# Shaping a nanobody against Weissella Veg

A phenylalanine flanked by two serines sits on a strand of the Veg protein from Weissella, placing a large hydrophobic ring beside small hydrogen-bonding groups. Veg is our target, and the binder is a nanobody. Every structure and every effect on binding described here is computed, not measured.

Target sequence: MPLELNEIKQQLDDHLGQQITLVTHESRHRTIEHQAIVRETFPAVFVLDLEQTGHEFDRASFSYTDILTENIEITFS

Starting nanobody: QVQLVESGGGLVQAGGSLRLSCAASGITLSNYDTGWYRQAPGKERELVAGIVRDSDETYYADSVKGRFTISRDNAKNTVYLQMNSLKPEDTAVYYCAANDIYYGGRTYWGQGTQVTVSS

Co-folded model of the target and the binder:
Amino acid sequence: MPLELNEIKQQLDDHLGQQITLVTHESRHRTIEHQAIVRETFPAVFVLDLEQTGHEFDRASFSYTDILTENIEITFS
Amino acid sequence: QVQLVESGGGLVQAGGSLRLSCAASGITLSNYDTGWYRQAPGKERELVAGIVRDSDETYYADSVKGRFTISRDNAKNTVYLQMNSLKPEDTAVYYCAANDIYYGGRTYWGQGTQVTVSS
Repeated sequence: MPLELNEIKQQLDDHLGQQITLVTHESRHRTIEHQAIVRETFPAVFVLDLEQTGHEFDRASFSYTDILTENIEITFS
Repeated sequence: QVQLVESGGGLVQAGGSLRLSCAASGITLSNYDTGWYRQAPGKERELVAGIVRDSDETYYADSVKGRFTISRDNAKNTVYLQMNSLKPEDTAVYYCAANDIYYGGRTYWGQGTQVTVSS
């Protein structure tokens, strides 16, 4: 759904530099919440800094399609 | 164990070209979002180019668009960065990365390869 992808991108654009929560699935029965900062947005992907144990950060890119397919979830605060 | 090994860095004159390679073992790169980051002294590691898992979709930082090309050779389990029209501002350590966060892991990083562009 092209409109839903555009809306997802707009929400990330609006949160550039801000903290969000990323939810990933480690296994079929386990989810993990990551605190993250939105660093960059591109037409198909976005870049986050993910807080790791000990307040270290890990930089990674993610696709907007993965939000639509629920492979990852984003919570905006 | 997962290993990413970068190669192809070196010293080059402005306007020149280099091709970086990132050979992977322990994972199949096409299953992971992969890319190149760079870090100059005193700066944060920044995304340069990436390629989306299970596709040929690519993306680039604005500063390198039109000059750099990322590609993946699935048979060799290797990701490349072709760097053309190099500028002194491209001087950095270049790192290959693969995103395992979708699978509950962390980003895998290589050890890096130095690229130095002289005027």

Residues are numbered sequentially along each chain, without an antibody numbering scheme. Each candidate makes substitutions in the incumbent, the best nanobody so far, and is compared with it. The first incumbent is the starting design, which the calculation cannot place reliably on Veg.

## CDR3 and its neighboring loops

What does G104V do in CDR3?

Prediction: The modelled interaction gets weaker. Valine adds a branched side chain and restricts a backbone that glycine leaves flexible, but neither version has a dependable placement, so no contact explains the result.

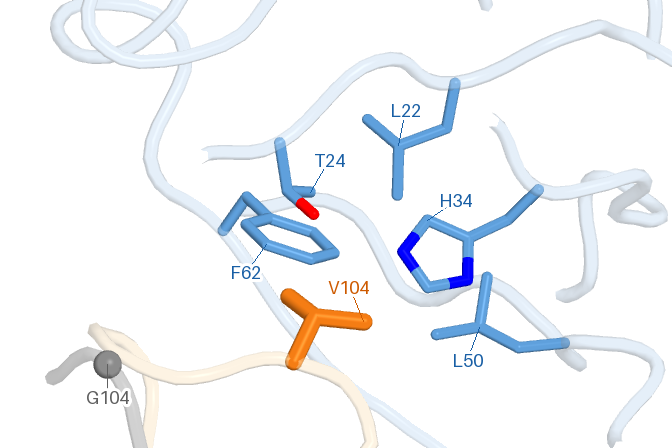
G104V near target T24, H34 and F62, with the old binder laid onto the new pose, the old side chain gray, the new one orange and target residues blue. Here and below, any dashes link polar atoms that lie close in one sampled model; the text follows the consensus of the predictions, so the two can differ.

How does N99L, at the start of CDR3, fare?

Prediction: It is disfavored by the calculation. Leucine is close to asparagine in size but lacks its hydrogen-bonding amide. With the complex uncertain before and after, we cannot tell whether that is the cause.

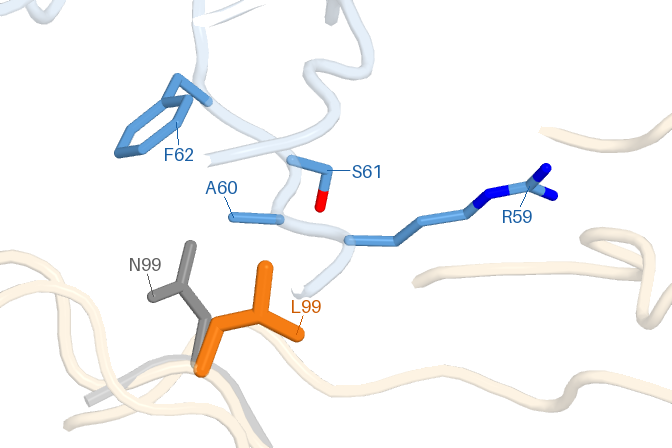
N99L beside target R59, A60, S61 and F62.

What if G104K puts a positive charge in the loop?

Prediction: Binding is expected to be weaker, and the pose remains unsettled. Lysine and valine have little in common, so their shared result may reflect a preference for glycine's small size or flexibility.

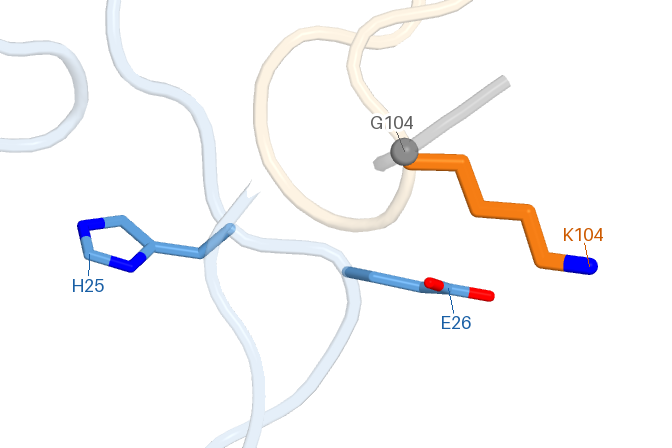
G104K with target H25 and E26.

What comes of D33I/Y102S, spanning CDR1 and CDR3?

Prediction: This candidate is expected to be a weaker binder. An acid becomes hydrophobic and an aromatic residue shrinks to serine. No trustworthy interface emerges, and the two effects cannot be separated.

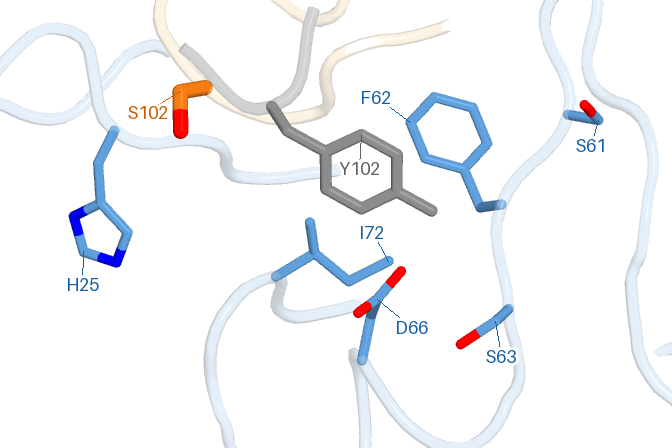
Y102S with target H25, F62, D66 and I72.

And Y102L on its own?

Prediction: Predicted binding is weaker. Leucine keeps hydrophobic bulk at this CDR3 position while giving up tyrosine's ring and hydroxyl. The placement is too uncertain to say whether either is missed.

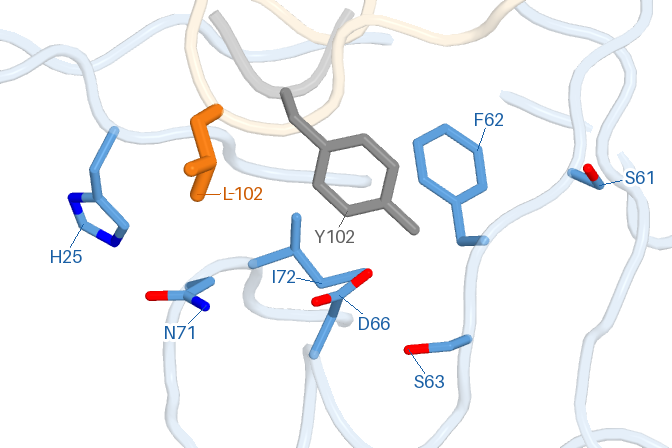
Y102L near target H25, F62, N71 and I72.

Does R106K, an exchange of positive side chains in CDR3, matter?

Prediction: The calculation disfavors it. Lysine preserves the charge but offers fewer hydrogen-bond donors than arginine. There are still no reliable contacts to interpret.

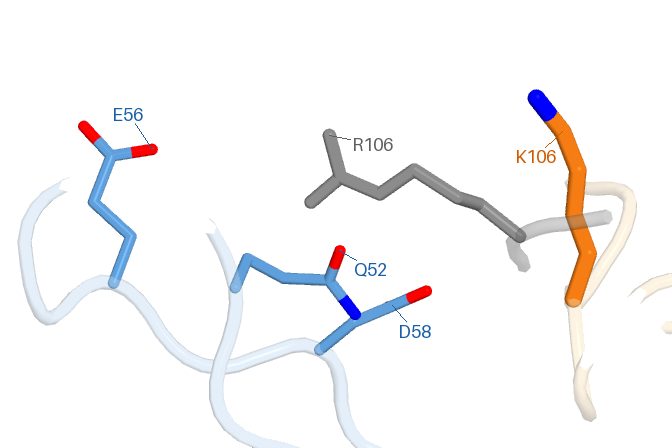
R106K with target Q52, E56 and D58.

What happens with Y59W/I101V?

Prediction: The pair weakens the modelled interaction. CDR2 gains a larger ring, while the CDR3 isoleucine loses one carbon. The complex stays ill defined, and either substitution could be responsible.

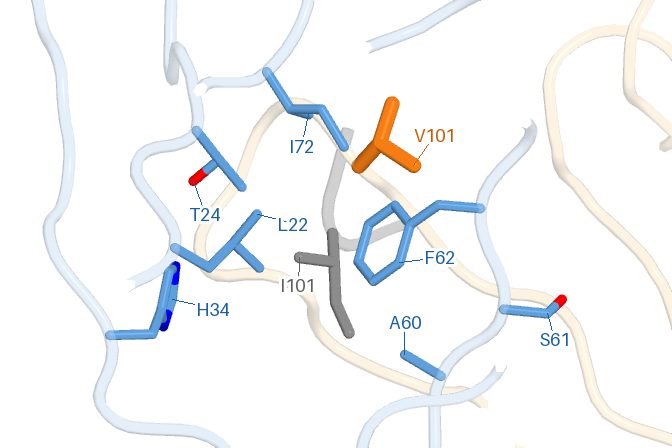
I101V among target T24, H34, F62 and I72.

How about I101V/Y102H, side by side in CDR3?

Prediction: A weaker binder is expected. Both side chains shrink, and histidine is the more polar ring, but no credible pose links this to the outcome. The starting design remains the incumbent.

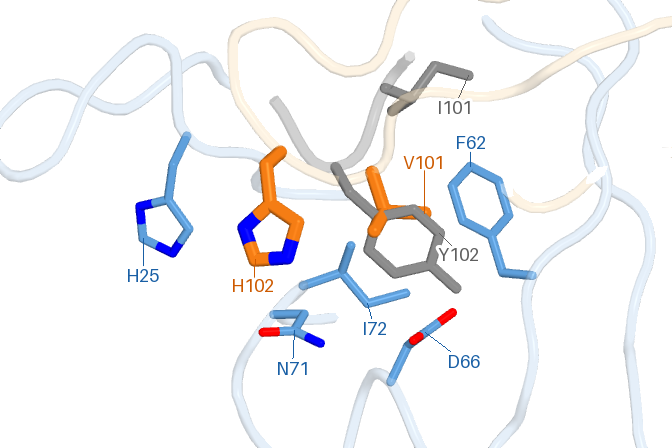
I101V/Y102H near target H25, F62, D66 and I72, with the old binder laid onto the new pose.

## CDR1, CDR2 and the target's S61 to D66 stretch

What does D33Q do in CDR1?

Prediction: The modelled interaction gets stronger. The nanobody now takes a defined position, with its Q33 hydrogen bonding to target S61. Glutamine removes a negative charge, reaches farther than aspartate and can donate as well as accept hydrogen bonds. That plausibly suits a serine on a target surface that also carries acidic residues. D33Q is carried forward.

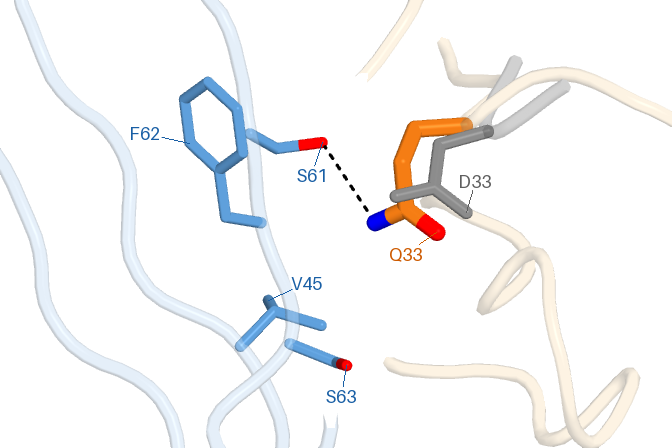
D33Q beside target V45, S61, F62 and S63.

What follows from R53H in CDR2?

Prediction: Predicted binding weakens. Binder R53 forms a salt bridge with D66, in a helical part of the target. Histidine still touches that aspartate and hydrogen bonds to it, but is shorter and mostly uncharged, so the lost charge pairing is the likely cost. Framework W109 also stops packing against target D58. The incumbent keeps its arginine.

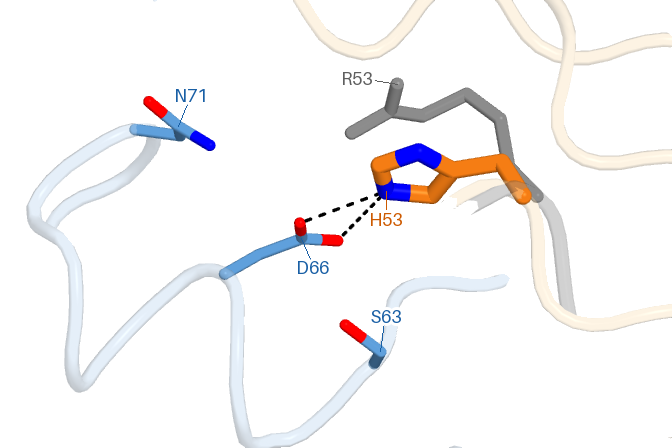
R53H with target S63, D66 and N71.

## The loops around the target's strands

How does G105N in CDR3 compare?

Prediction: It is favored by the calculation. The glycine only grazes target L50, Q52 and A60, and asparagine finds no lasting partner, so its own contacts do not explain the gain.

The effect may come from a shift in the loop. Binder Y102 now rests against target H25, and binder Y103 against target H34 and L50, while binder D54 no longer lies close to the like-charged target D66. In exchange, binder I101 and W109 lose their packing with target F62 and D58, respectively. The incumbent becomes D33Q/G105N.

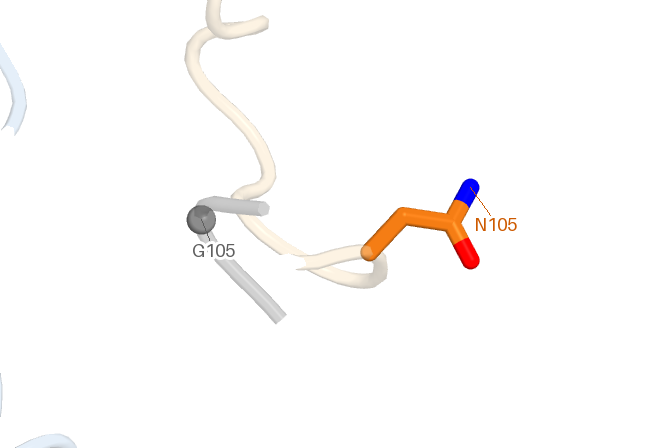
G105N with the old binder laid onto the new pose and no target residue near enough to draw.

What if Q33F places an aromatic ring in CDR1?

Prediction: The modelled interaction gets much weaker. In this incumbent, binder Q33 lies against target S61; with phenylalanine, the nanobody no longer has a reliable position. A rigid ring with no polar group is probably a poor replacement for a flexible amide here. Glutamine stays.

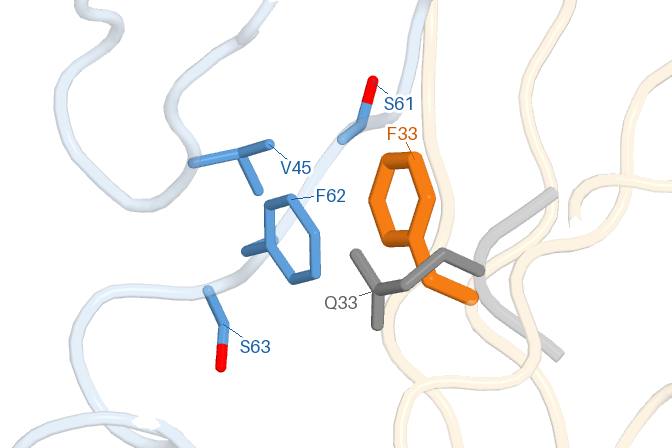
Q33F near target V45, S61, F62 and S63.

What does Y59M/N105A do across CDR2 and CDR3?

Prediction: This candidate is expected to be a stronger binder. Methionine covers target F42 and V45, as tyrosine does, with a flexible chain suited to that hydrophobic patch. Alanine meets target F62, whereas asparagine has no steady contact.

Binder I101 also regains target F62, and binder Y103 adds a backbone-to-backbone hydrogen bond with target H25. Meanwhile, binder I101 leaves target N71, binder Y102 loses its backbone hydrogen bond to target T24 and its packing with target H25, and binder D54 again approaches target D66. Better coverage of target F62 may outweigh these costs, though neither substitution can be credited alone. The incumbent is now D33Q/Y59M/G105A.

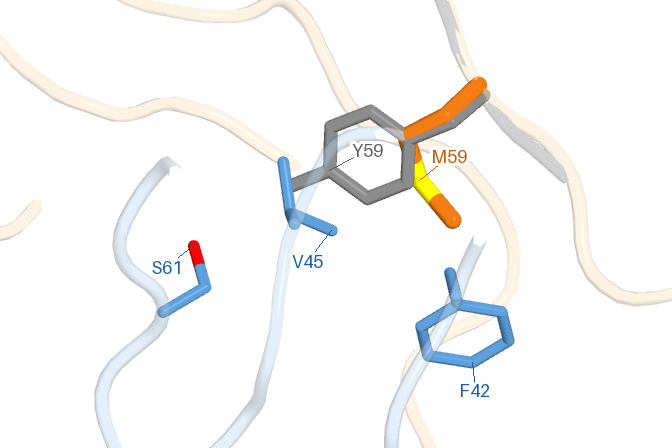
Y59M with target F42, V45 and S61.

How does Q33F/Y102S fare in this background?

Prediction: It is strongly disfavored by the calculation. Binder F33 fits against target V45 and S61, but glutamine's hydrogen bond is gone. Binder Y102 only brushes target T24, H25 and N71, and serine keeps just a faint touch on the histidine.

Framework Y37 gains a hydrogen bond to target S61, binder I101 returns to target N71, and binder D54 parts from target D66, yet these shifts do not compensate. The earlier Q33F result points to position 33, although Y102S may contribute.

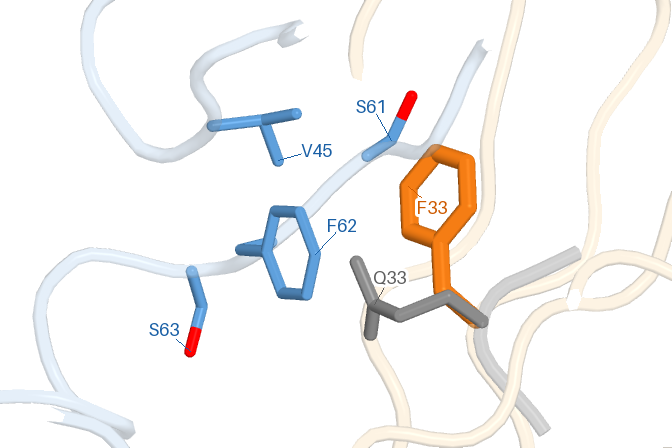
Q33F, from the Q33F/Y102S candidate, with target V45, S61, F62 and S63.

## The middle of CDR3 and the other loops

What happens when D54F/G104L adds hydrophobic bulk to CDR2 and CDR3?

Prediction: Predicted binding is far weaker. In the incumbent, binder D54 sits near the negative target D66, and binder G104 skims target I32, H34 and Q52. Phenylalanine removes the like-charge pairing, but the candidate has no dependable pose. Leucine may crowd or stiffen CDR3, consistent with the other substitutions at 104, though a cost from D54F cannot be excluded.

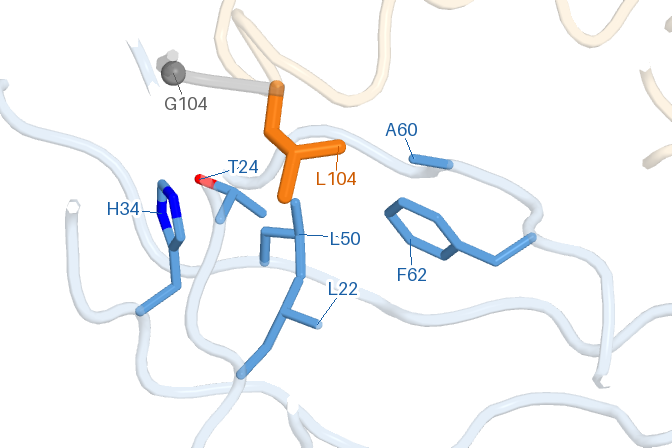
G104L among target T24, H34, L50 and F62.

And Q33D/G104Y, which restores the original CDR1 aspartate and adds a ring to CDR3?

Prediction: A much weaker binder is expected. The hydrogen bond from binder Q33 to target S61 and the light contacts of binder G104 give way to an uncertain complex. Reversing D33Q probably hurts, and tyrosine may also be too large for the glycine's place. Their shares are unknown.

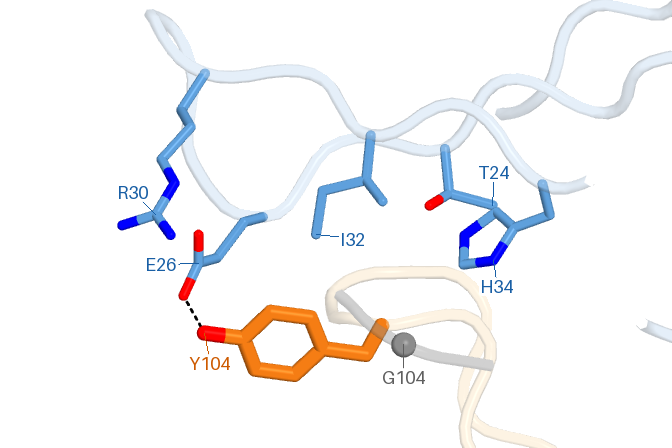
G104Y near target T24, E26, I32 and H34.

What does I101A/Y103K do within CDR3?

Prediction: The modelled interaction weakens sharply. Binder I101 spans target F62, D66 and I72, while alanine reaches only the phenylalanine. Binder Y103 lies against target E26, and its backbone hydrogen bonds to target T24, H34 and the backbone of H25. Lysine holds none of these contacts, despite its charge being opposite to the glutamate's.

Because lysine has the same backbone groups, their loss suggests a displaced loop. Binder Y102 gains packing and a hydrogen bond with target N71, but not enough to compensate. Neither substitution is isolated, and neither is kept.

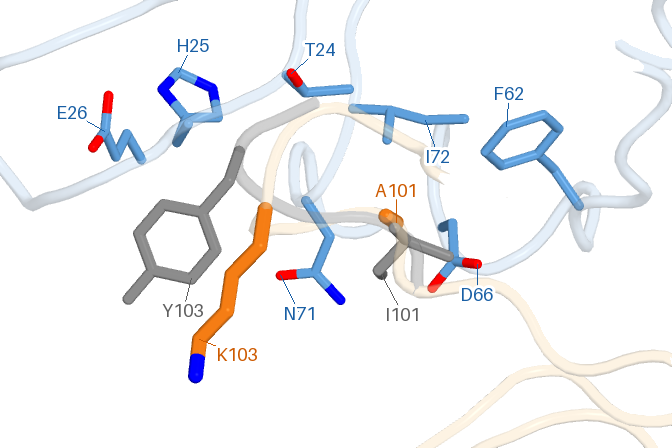
I101A/Y103K with target T24, H25, E26, F62, D66 and I72.

## The whole interface

The best design overall carries D33Q/Y59M/G105A. Its predicted binding is far stronger than the starting design's, and its interface is modelled with confidence.

Final nanobody: QVQLVESGGGLVQAGGSLRLSCAASGITLSNYQTGWYRQAPGKERELVAGIVRDSDETMYADSVKGRFTISRDNAKNTVYLQMNSLKPEDTAVYYCAANDIYYGARTYWGQGTQVTVSS

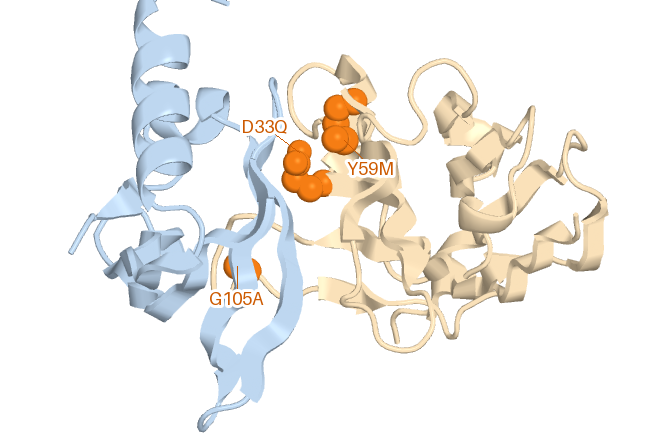
The final complex, with Veg pale blue, the nanobody pale orange and side chains that differ from the start as orange spheres.

What does Veg want from a binder? Along its strand from D58 to S61, the predictions favor polar partners. The clearest case is glutamine at binder position 33, hydrogen bonding to target S61. Binder N99 and T107 bond to the backbone of target S61 and R59, respectively. The framework joins in, although no candidate tests it: binder E44 forms a salt bridge with target R59, binder Y37 and W109 pack against that arginine, and W109 also hydrogen bonds to target D58.

Around this strand, the predictions favor hydrophobic side chains of fitting size. Binder I101 and the small A105 meet target F62, while binder M59 and L47 cover the patch formed by target F42, V45 and V47. Target D66 is better served by arginine than histidine at binder position 53, and the favored CDR3 keeps Y103 alongside target T24 to E26. Support for binder M59, I101, Y103 and A105 comes from contacts and paired substitutions, so it is less direct.

The calculations argue against aspartate or phenylalanine at binder position 33, losing the positive charge at 53, replacing the glycine at 104, and giving up I101 and Y103 together.